Nanobody mutations against a peptidylprolyl isomerase

The nanobody covers a pocket on its target, a eukaryotic peptidylprolyl isomerase, where strands and a helix supply aromatic side chains and loops form much of the rim. Every structure here is computed, and each verdict on binding comes from those models, not from measurement.

Target sequence: MLSSLRSSRALQSTLVQCFKSRAASQQAAMGVTVETINGQNGDQATYPKKGQTVSVHYTGTLTDGTKFDSSRDRGKPFQFKIGAGEVIKGWDEGVAQMSLGQRATLTCSPDYAYGKKGHPGVIPPNSTLKFDVELLGMK

Starting nanobody: EVQLVESGGGLVQPGRSLTLSCAASGSDVDWTGEGWYRQAPGKQRELVAAIVGGNPRYADSVKGRFTISRDNAKNSIYLQMNSLRPEDTALYYCARYNLVLVGGDYWGQGTQVTVSS

Structure prediction before any mutation:
């Protein structure tokens, strides 16, 4: 009886601790993923630091390939202060992993993008978003 | 600060047309999307038409009757509303947004469209 009761509580407590630890680790890895496009790895030495203004070109698509945004279509790089909460979380964390000159696909889970609300008429609820991002500079 | 000003609303008979205009001023912010929304009395605000990634999108209820367009030189968007119906009666808002910016949605104050005999 004591072993059964303790094992049940310990199993739940251990399972919760394991899930919390794994969830935290996997959420950090799964919230946004960064995959280099065509071997364009950048300089692999110069990374954005919190508070810097970064300059990027990007193309955003839904998982079915539908384009919803592109700075390349506007012909003007997009700039933002990284790590400042100015952009969706997937960008703050994903672009921070990119080196100068790198081009990568950022795959952002809904929680790192628009969540369950989405953006009316543009981004459906619970959408995973993909961004083809090229890091052009930082100041 | 971004300001959006709608115009072109009014009272029209069913079957007639109106063109709504929305002029933006006050900021050099890169827009990623823009559109028209409407709210009838007692109802929730709904999408009418949007331009996203350069591609127009329409609510099913207005497809084939309404056309959204943009004039970059005038920093303006338009909604051509043809074959108007009483059900199109609403306060029409324009909106602009940057999809990657937090808090990047901006709204006008609206222009009234009333379709009645």
């Amino acid at each position: 009886m004591l072993s059964s009761l303790r094992s049940s509580r310990a199993l739940q407590s251990t399972l919760v601790q394991c899930f919390k630890s794994r969830a935290a680790s996997q959420q950090a890895a799964m919230g946004v993923t960064v995959e280099t496009i065509n071997g364009q790895n950048g300089d692999q030495a110069t990374y954005p630091k919190k508070g810097q203004t970064v300059s990027v070109h990007y193309t955003g698509t839904l998982t079915d390939g539908t384009k919803f945004d592109s700075s390349r279509d506007r012909g003007k790089p997009f700039q933002f202060k990284i790590g400042a909460g100015e952009v969706i979380k997937g960008w703050d964390e994903g672009v921070a992993q990119m080196s100068l000159g790198q081009r990568a696909t950022l795959t952002c889970s809904p929680d790192y993008a628009y969540g369950k609300k989405g953006h009316p008429g543009v981004i459906p609820p619970n959408s995973t978003l993909k961004f083809d991002v090229e890091l052009l500079g930082m100041k | 600060e971004v300001q959006l000003v709608e115009s072109g609303g009014g009272l029209v008979q069913p079957g007639r047309s109106l063109t709504l205009s929305c002029a933006a001023s006050g900021s050099d912010v890169d827009w990623t999307g823009e559109g028209w929304y409407r709210q009838a009395p007692g109802k929730q605000r709904e999408l009418v038409a949007a331009i996203v990634g350069g591609n127009p999108r329409y609510a099913d209820s207005v497809k084939g009757r309404f056309t959204i367009s943009r004039d970059n030189a005038k920093n303006s968007i338009y909604l051509q509303m043809n074959s108007l119906r009483p059900e199109d009666t609403a306060l029409y808002y324009c909106a602009r947004y940057n999809l990657v910016l937090v808090g990047g949605d901006y709204w006008g104050q609206g222009t009234q469209v009333t379709v009645s005999s």

Numbering runs sequentially along each chain, not by an antibody scheme. Each design mutates the baseline, the best binder so far, which at first is the starting nanobody.

Problem: What do Y97N and N98F in CDR3 do?

Solution: They give a poorer predicted binder. In the baseline, Tyr97 lies against target His119 and Val122, and Asn98 against target Phe78. The mutant cannot be placed reliably, so its contacts are unknown.

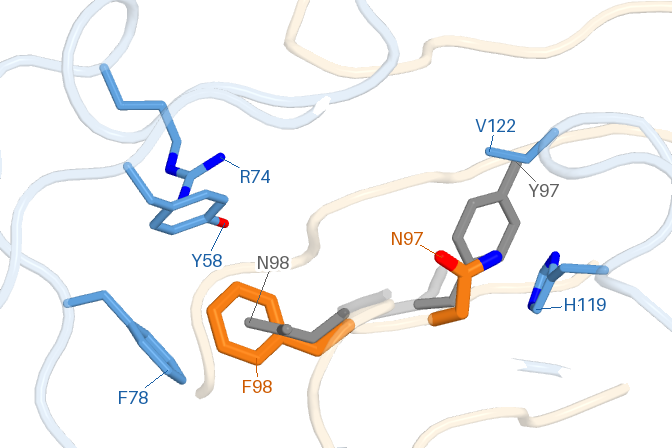
Y97N and N98F near target Phe78, His119 and Val122, with old side chains gray, new ones orange and target residues blue. In every panel, a dashed line is a polar contact in that particular model; the discussion ignores those that don't recur across predictions.

Problem: How do L99Q and V100W in CDR3 fare?

Solution: The pair is computed to be strongly unfavorable. Binder Leu99 normally nestles among target Phe68, Tyr114, His119 and Val122, and Val100 among target Phe78, Trp91 and Phe131. No dependable pose emerges; this greasy pocket may resist polar glutamine, bulky tryptophan or both.

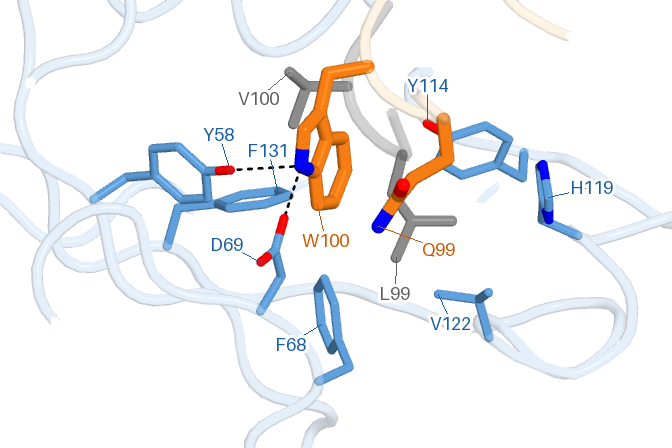
L99Q and V100W among target Phe68, Tyr114, Val122 and Phe131.

Problem: What follows from L101Y and D105E in CDR3?

Solution: Predicted binding is about unchanged, and the baseline stays. Binder Tyr101 keeps leucine's contact with target Phe78, adds Glu86 and Val87, and hydrogen-bonds to the Gln79 backbone. Either acid at binder position 105 bonds to target His119. Extra contacts need not improve a design.

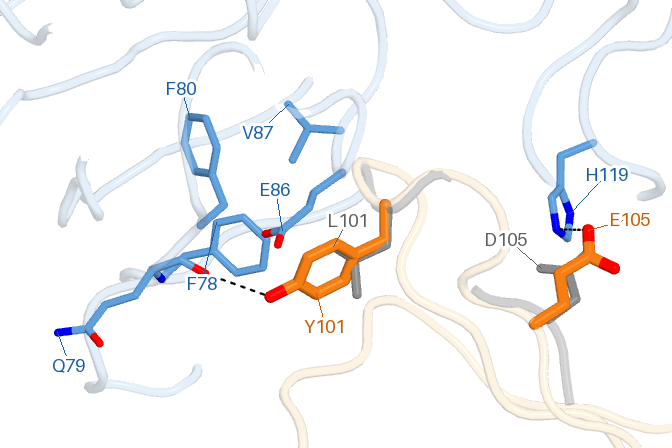
L101Y and D105E with target Phe78, Gln79, Glu86, Val87 and His119.

Problem: What about W31K in CDR1 with P56A in CDR2?

Solution: This design is a better predicted binder and becomes the baseline. Binder Trp31 only grazes target Arg74, whereas Lys31 hydrogen-bonds to it through its own backbone. Binder Asp30 now forms its salt bridge with target Arg74 instead of Lys76. Position 56 makes no lasting contact either way, though it could contribute indirectly.

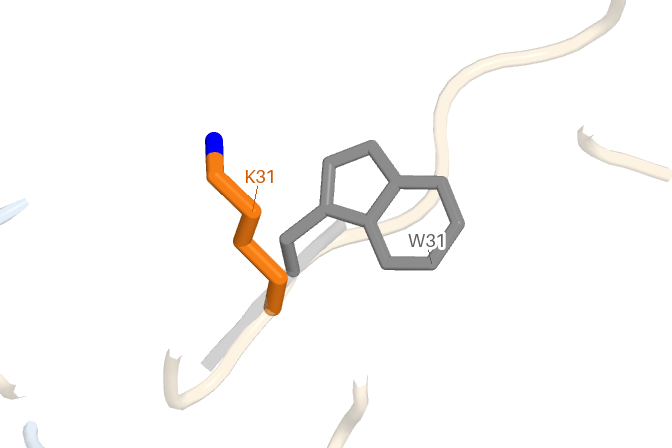
W31K, with no target residue near enough to draw.

Problem: How does CDR1 respond to D30R and K31T?

Solution: These mutations are expected to hurt. Both positions give up their bonds to target Arg74: Arg30 turns to target Phe78 and a salt bridge with Glu86, while Thr31 has no stable partner. Farther away, binder Arg57 loses its hydrogen bond to target Gly121. The new contacts apparently fail to compensate.

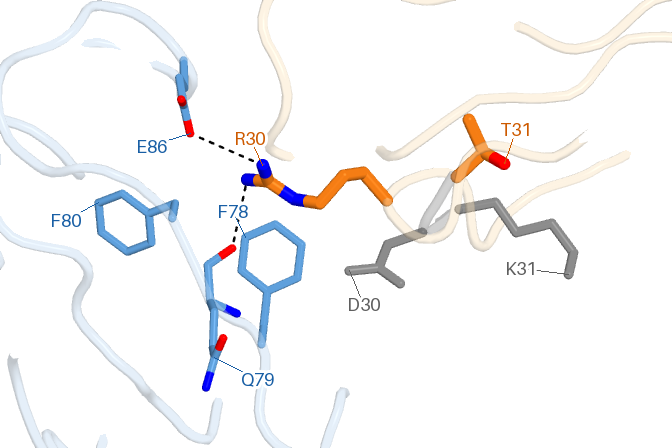
D30R and K31T near target Phe78 and Glu86, with the old binder laid onto the new pose.

Problem: What if K31T accompanies D30E instead?

Solution: The result is a poorer predicted binder. Binder Glu30 retains the salt bridge to target Arg74, but Thr31 lacks the backbone hydrogen bond. That loss recurs in both designs with K31T and may matter, although the mutation is never tested alone.

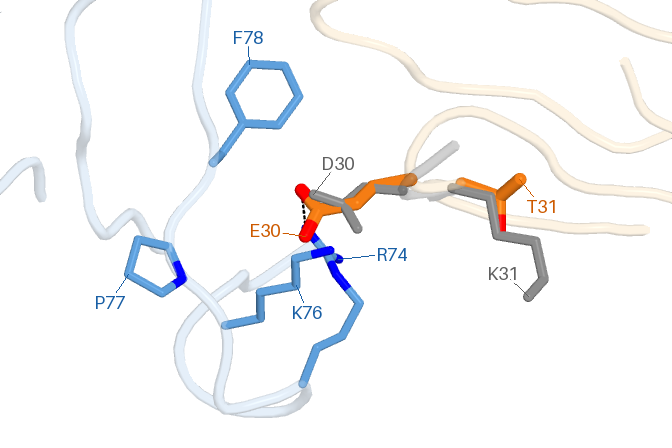
D30E and K31T beside target Arg74, Lys76 and Phe78.

Problem: What comes of R57N in CDR2 with Y97L?

Solution: The change is computed to be unfavorable. Binder Asn57 seems too short to keep arginine's bond to the target Gly121 backbone. Binder Leu97 still meets target His119 but, unlike tyrosine, misses Val122.

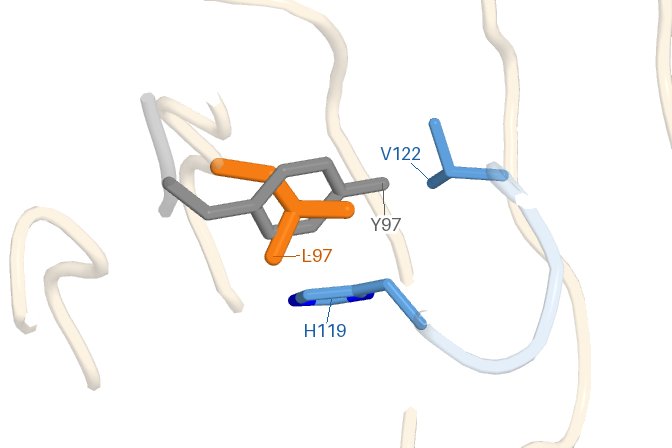
Y97L beside target His119 and Val122.

Problem: How do V52I and R57Q in CDR2 compare with the baseline?

Solution: They are expected to hurt. Binder Ile52 rests on target Phe68 and Val122 just as valine does, while Gln57 loses the bond to target Gly121. Arginine's long reach to that backbone is plausibly what is missing.

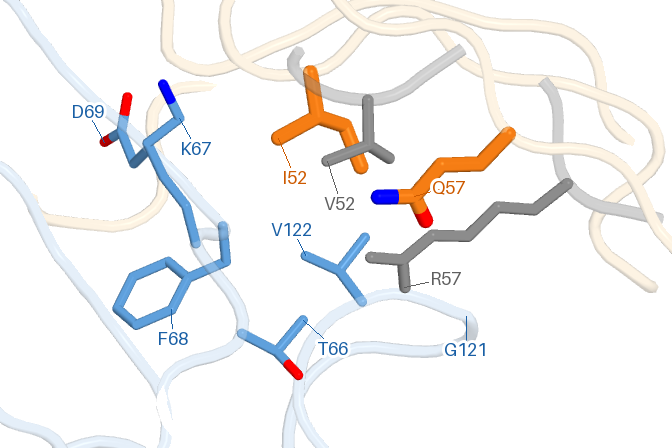
V52I and R57Q near target Phe68, Gly121 and Val122.

Problem: What happens with two lysines, R57K and Y97K?

Solution: This is a far poorer predicted binder, with no trustworthy pose. Lysine keeps the charge at position 57 but lacks the guanidinium group that arginine offers target Gly121. At 97, it puts a charge where a ring covers target His119 and Val122.

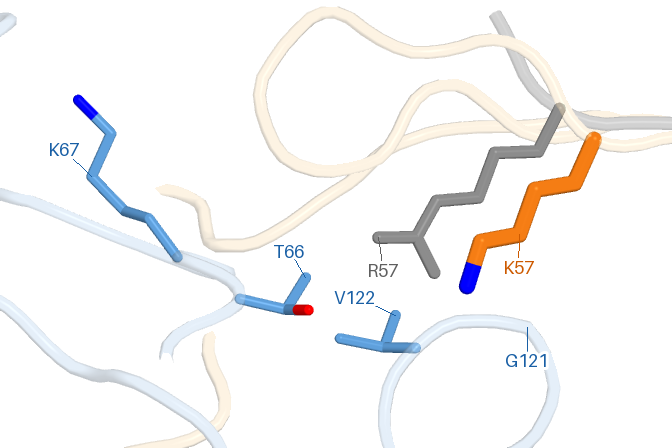
R57K near target Lys67, Gly121 and Val122.

Problem: What is the effect of Y97G with L101V?

Solution: Together they are expected to hurt greatly. Glycine removes the ring facing target His119 and Val122 and may loosen CDR3, while valine shortens the side chain facing target Phe78. The modelled complex is too uncertain to show new contacts.

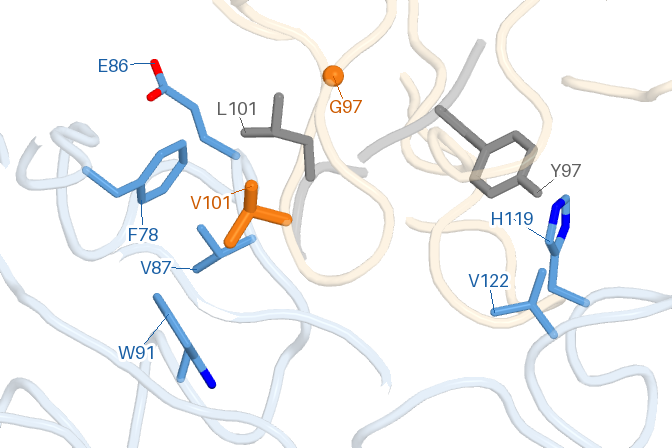
Y97G and L101V with target Phe78, His119 and Val122.

Problem: Where do Y97S and N98L lead?

Solution: They are computed to be highly unfavorable, and the binder finds no convincing placement. In this baseline Asn98 only brushes target Tyr58, Phe78 and Tyr114, so losing the binder's Tyr97 ring is the likelier cause.

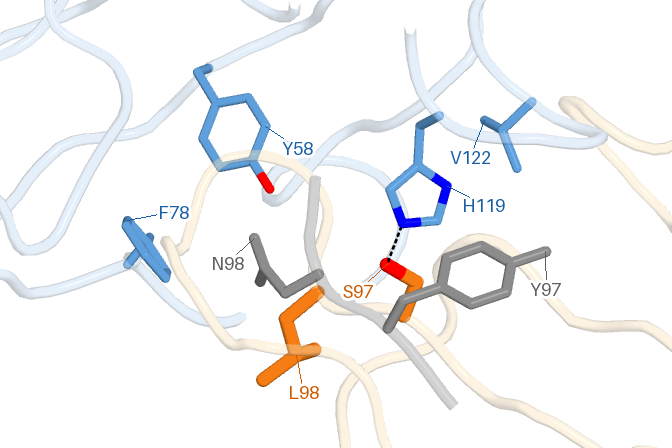
Y97S and N98L near target Tyr58, Phe78, His119 and Val122.

Problem: How does CDR3 take L99V and V102W?

Solution: The design is a poorer predicted binder. Binder Val99 no longer reaches target Ile123. Binder Trp102 adds contacts with target Ile88 and Tyr114, but neighboring Val100 trades target Tyr58 and Val87 for Phe131. The loop may sit less well in the pocket.

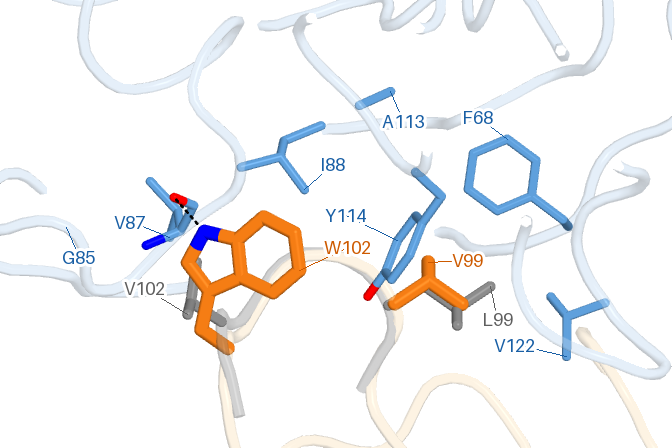
L99V and V102W among target Phe68, Val87, Ile88 and Tyr114.

Problem: What do Y97E and V102L bring?

Solution: They make a much poorer predicted binder, whose pose is unresolved. Leucine enlarges the side chain facing target Glu86 and Val87. Glutamate replaces the ring against target His119 and Val122, where burying a charge is probably costly.

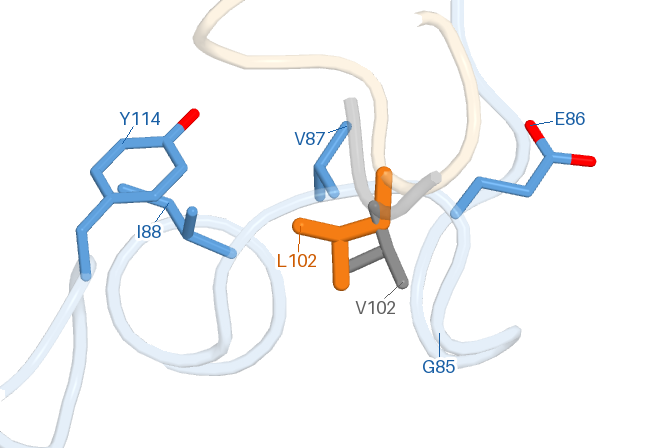
V102L near target Glu86, Val87 and Ile88.

Problem: What results from L101V with V102A?

Solution: The pair is computed to be roughly neutral, so the baseline stands. Binder Val101 still touches target Phe78. Binder Ala102 stops packing against target Glu86 but keeps their backbone hydrogen bond. This tolerance suggests that Y97G drives the earlier loss alongside L101V.

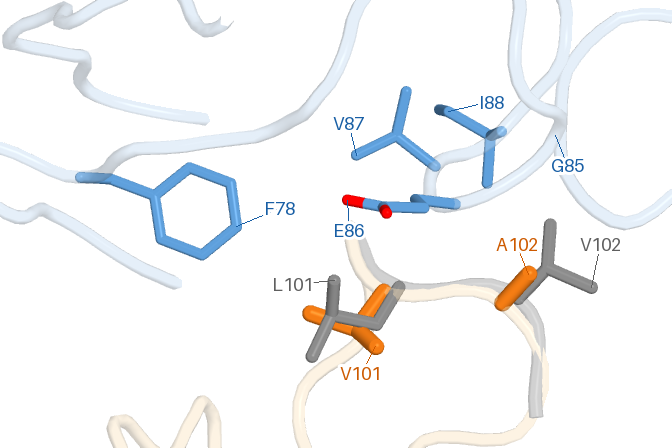
L101V and V102A beside target Phe78, Glu86 and Val87.

Problem: How do Y97F and N98H fare?

Solution: They are expected to help, and both enter the baseline. Binder Phe97 preserves the contacts with target His119 and Val122, suggesting that tyrosine's hydroxyl is dispensable. Binder His98 settles against target Phe78, which asparagine only skims. Either mutation could supply the gain.

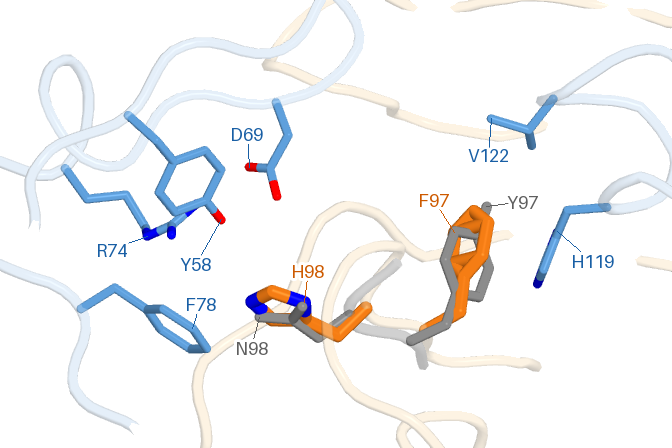
Y97F and N98H with target Phe78, His119 and Val122.

Problem: What do T32S in CDR1 and G53L in CDR2 do?

Solution: The pair is computed to be favorable and is carried forward. Binder Ser32 keeps threonine's hydrogen bond to target Asp69. Where glycine hardly meets target Phe68, Leu53 spreads across target Lys67, Phe68, Asp69 and Ser70, plausibly filling unused space. Meanwhile, binder His98 gains a backbone bond to target Tyr114, and binder Leu99 loses packing against target Tyr114 and Ile123.

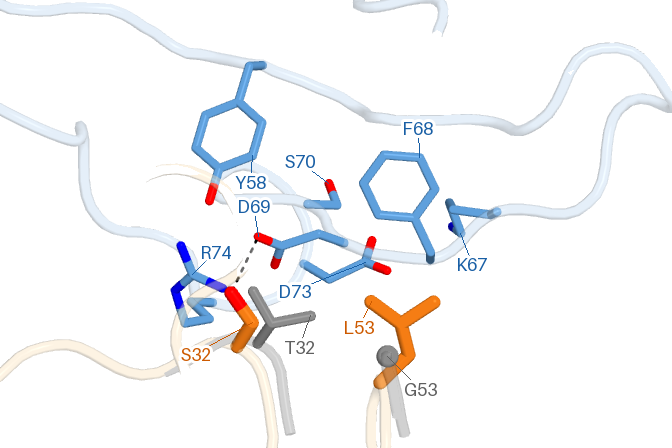
T32S and G53L beside target Lys67, Phe68, Asp69 and Ser70.

This last design is the best overall and a far better predicted binder than the start. It carries W31K, T32S, G53L, P56A, Y97F and N98H.

Final nanobody: EVQLVESGGGLVQPGRSLTLSCAASGSDVDKSGEGWYRQAPGKQRELVAAIVLGNARYADSVKGRFTISRDNAKNSIYLQMNSLRPEDTALYYCARFHLVLVGGDYWGQGTQVTVSS

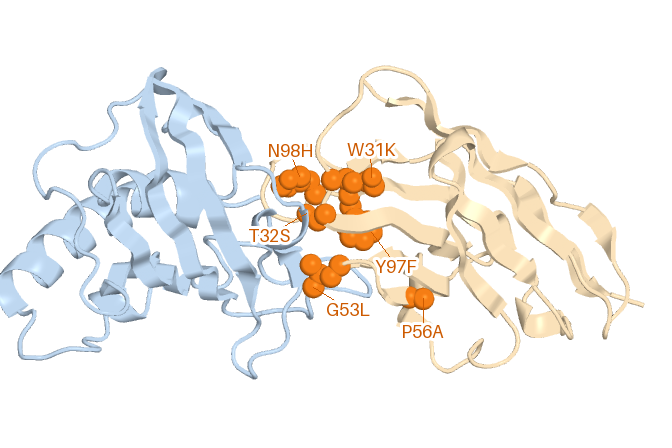
The final complex, with the target pale blue, the binder pale orange and side chains that differ from the start as orange spheres.

The predictions favor a hydrophobic CDR3 core, with binder Leu99 and Val100 filling the aromatic pocket and their backbones bonding to target Tyr114 and Ile88. Beside them, they favor an aromatic ring at binder position 97 against target His119 and Val122, best as phenylalanine paired with His98. Binder positions 101 and 102 accept smaller nonpolar side chains, and 105 accepts either acid.

Around the rim, the models prefer binder Arg57 reaching the target Gly121 backbone, binder Asp30 and Lys31 engaging target Arg74, and binder Ser32 with Leu53 along the strand around target Asp69. Judging from paired mutations, the changes to avoid are removing the ring at 97, replacing Arg57, putting threonine at 31, and altering the size or polarity of the pair at 99 and 100.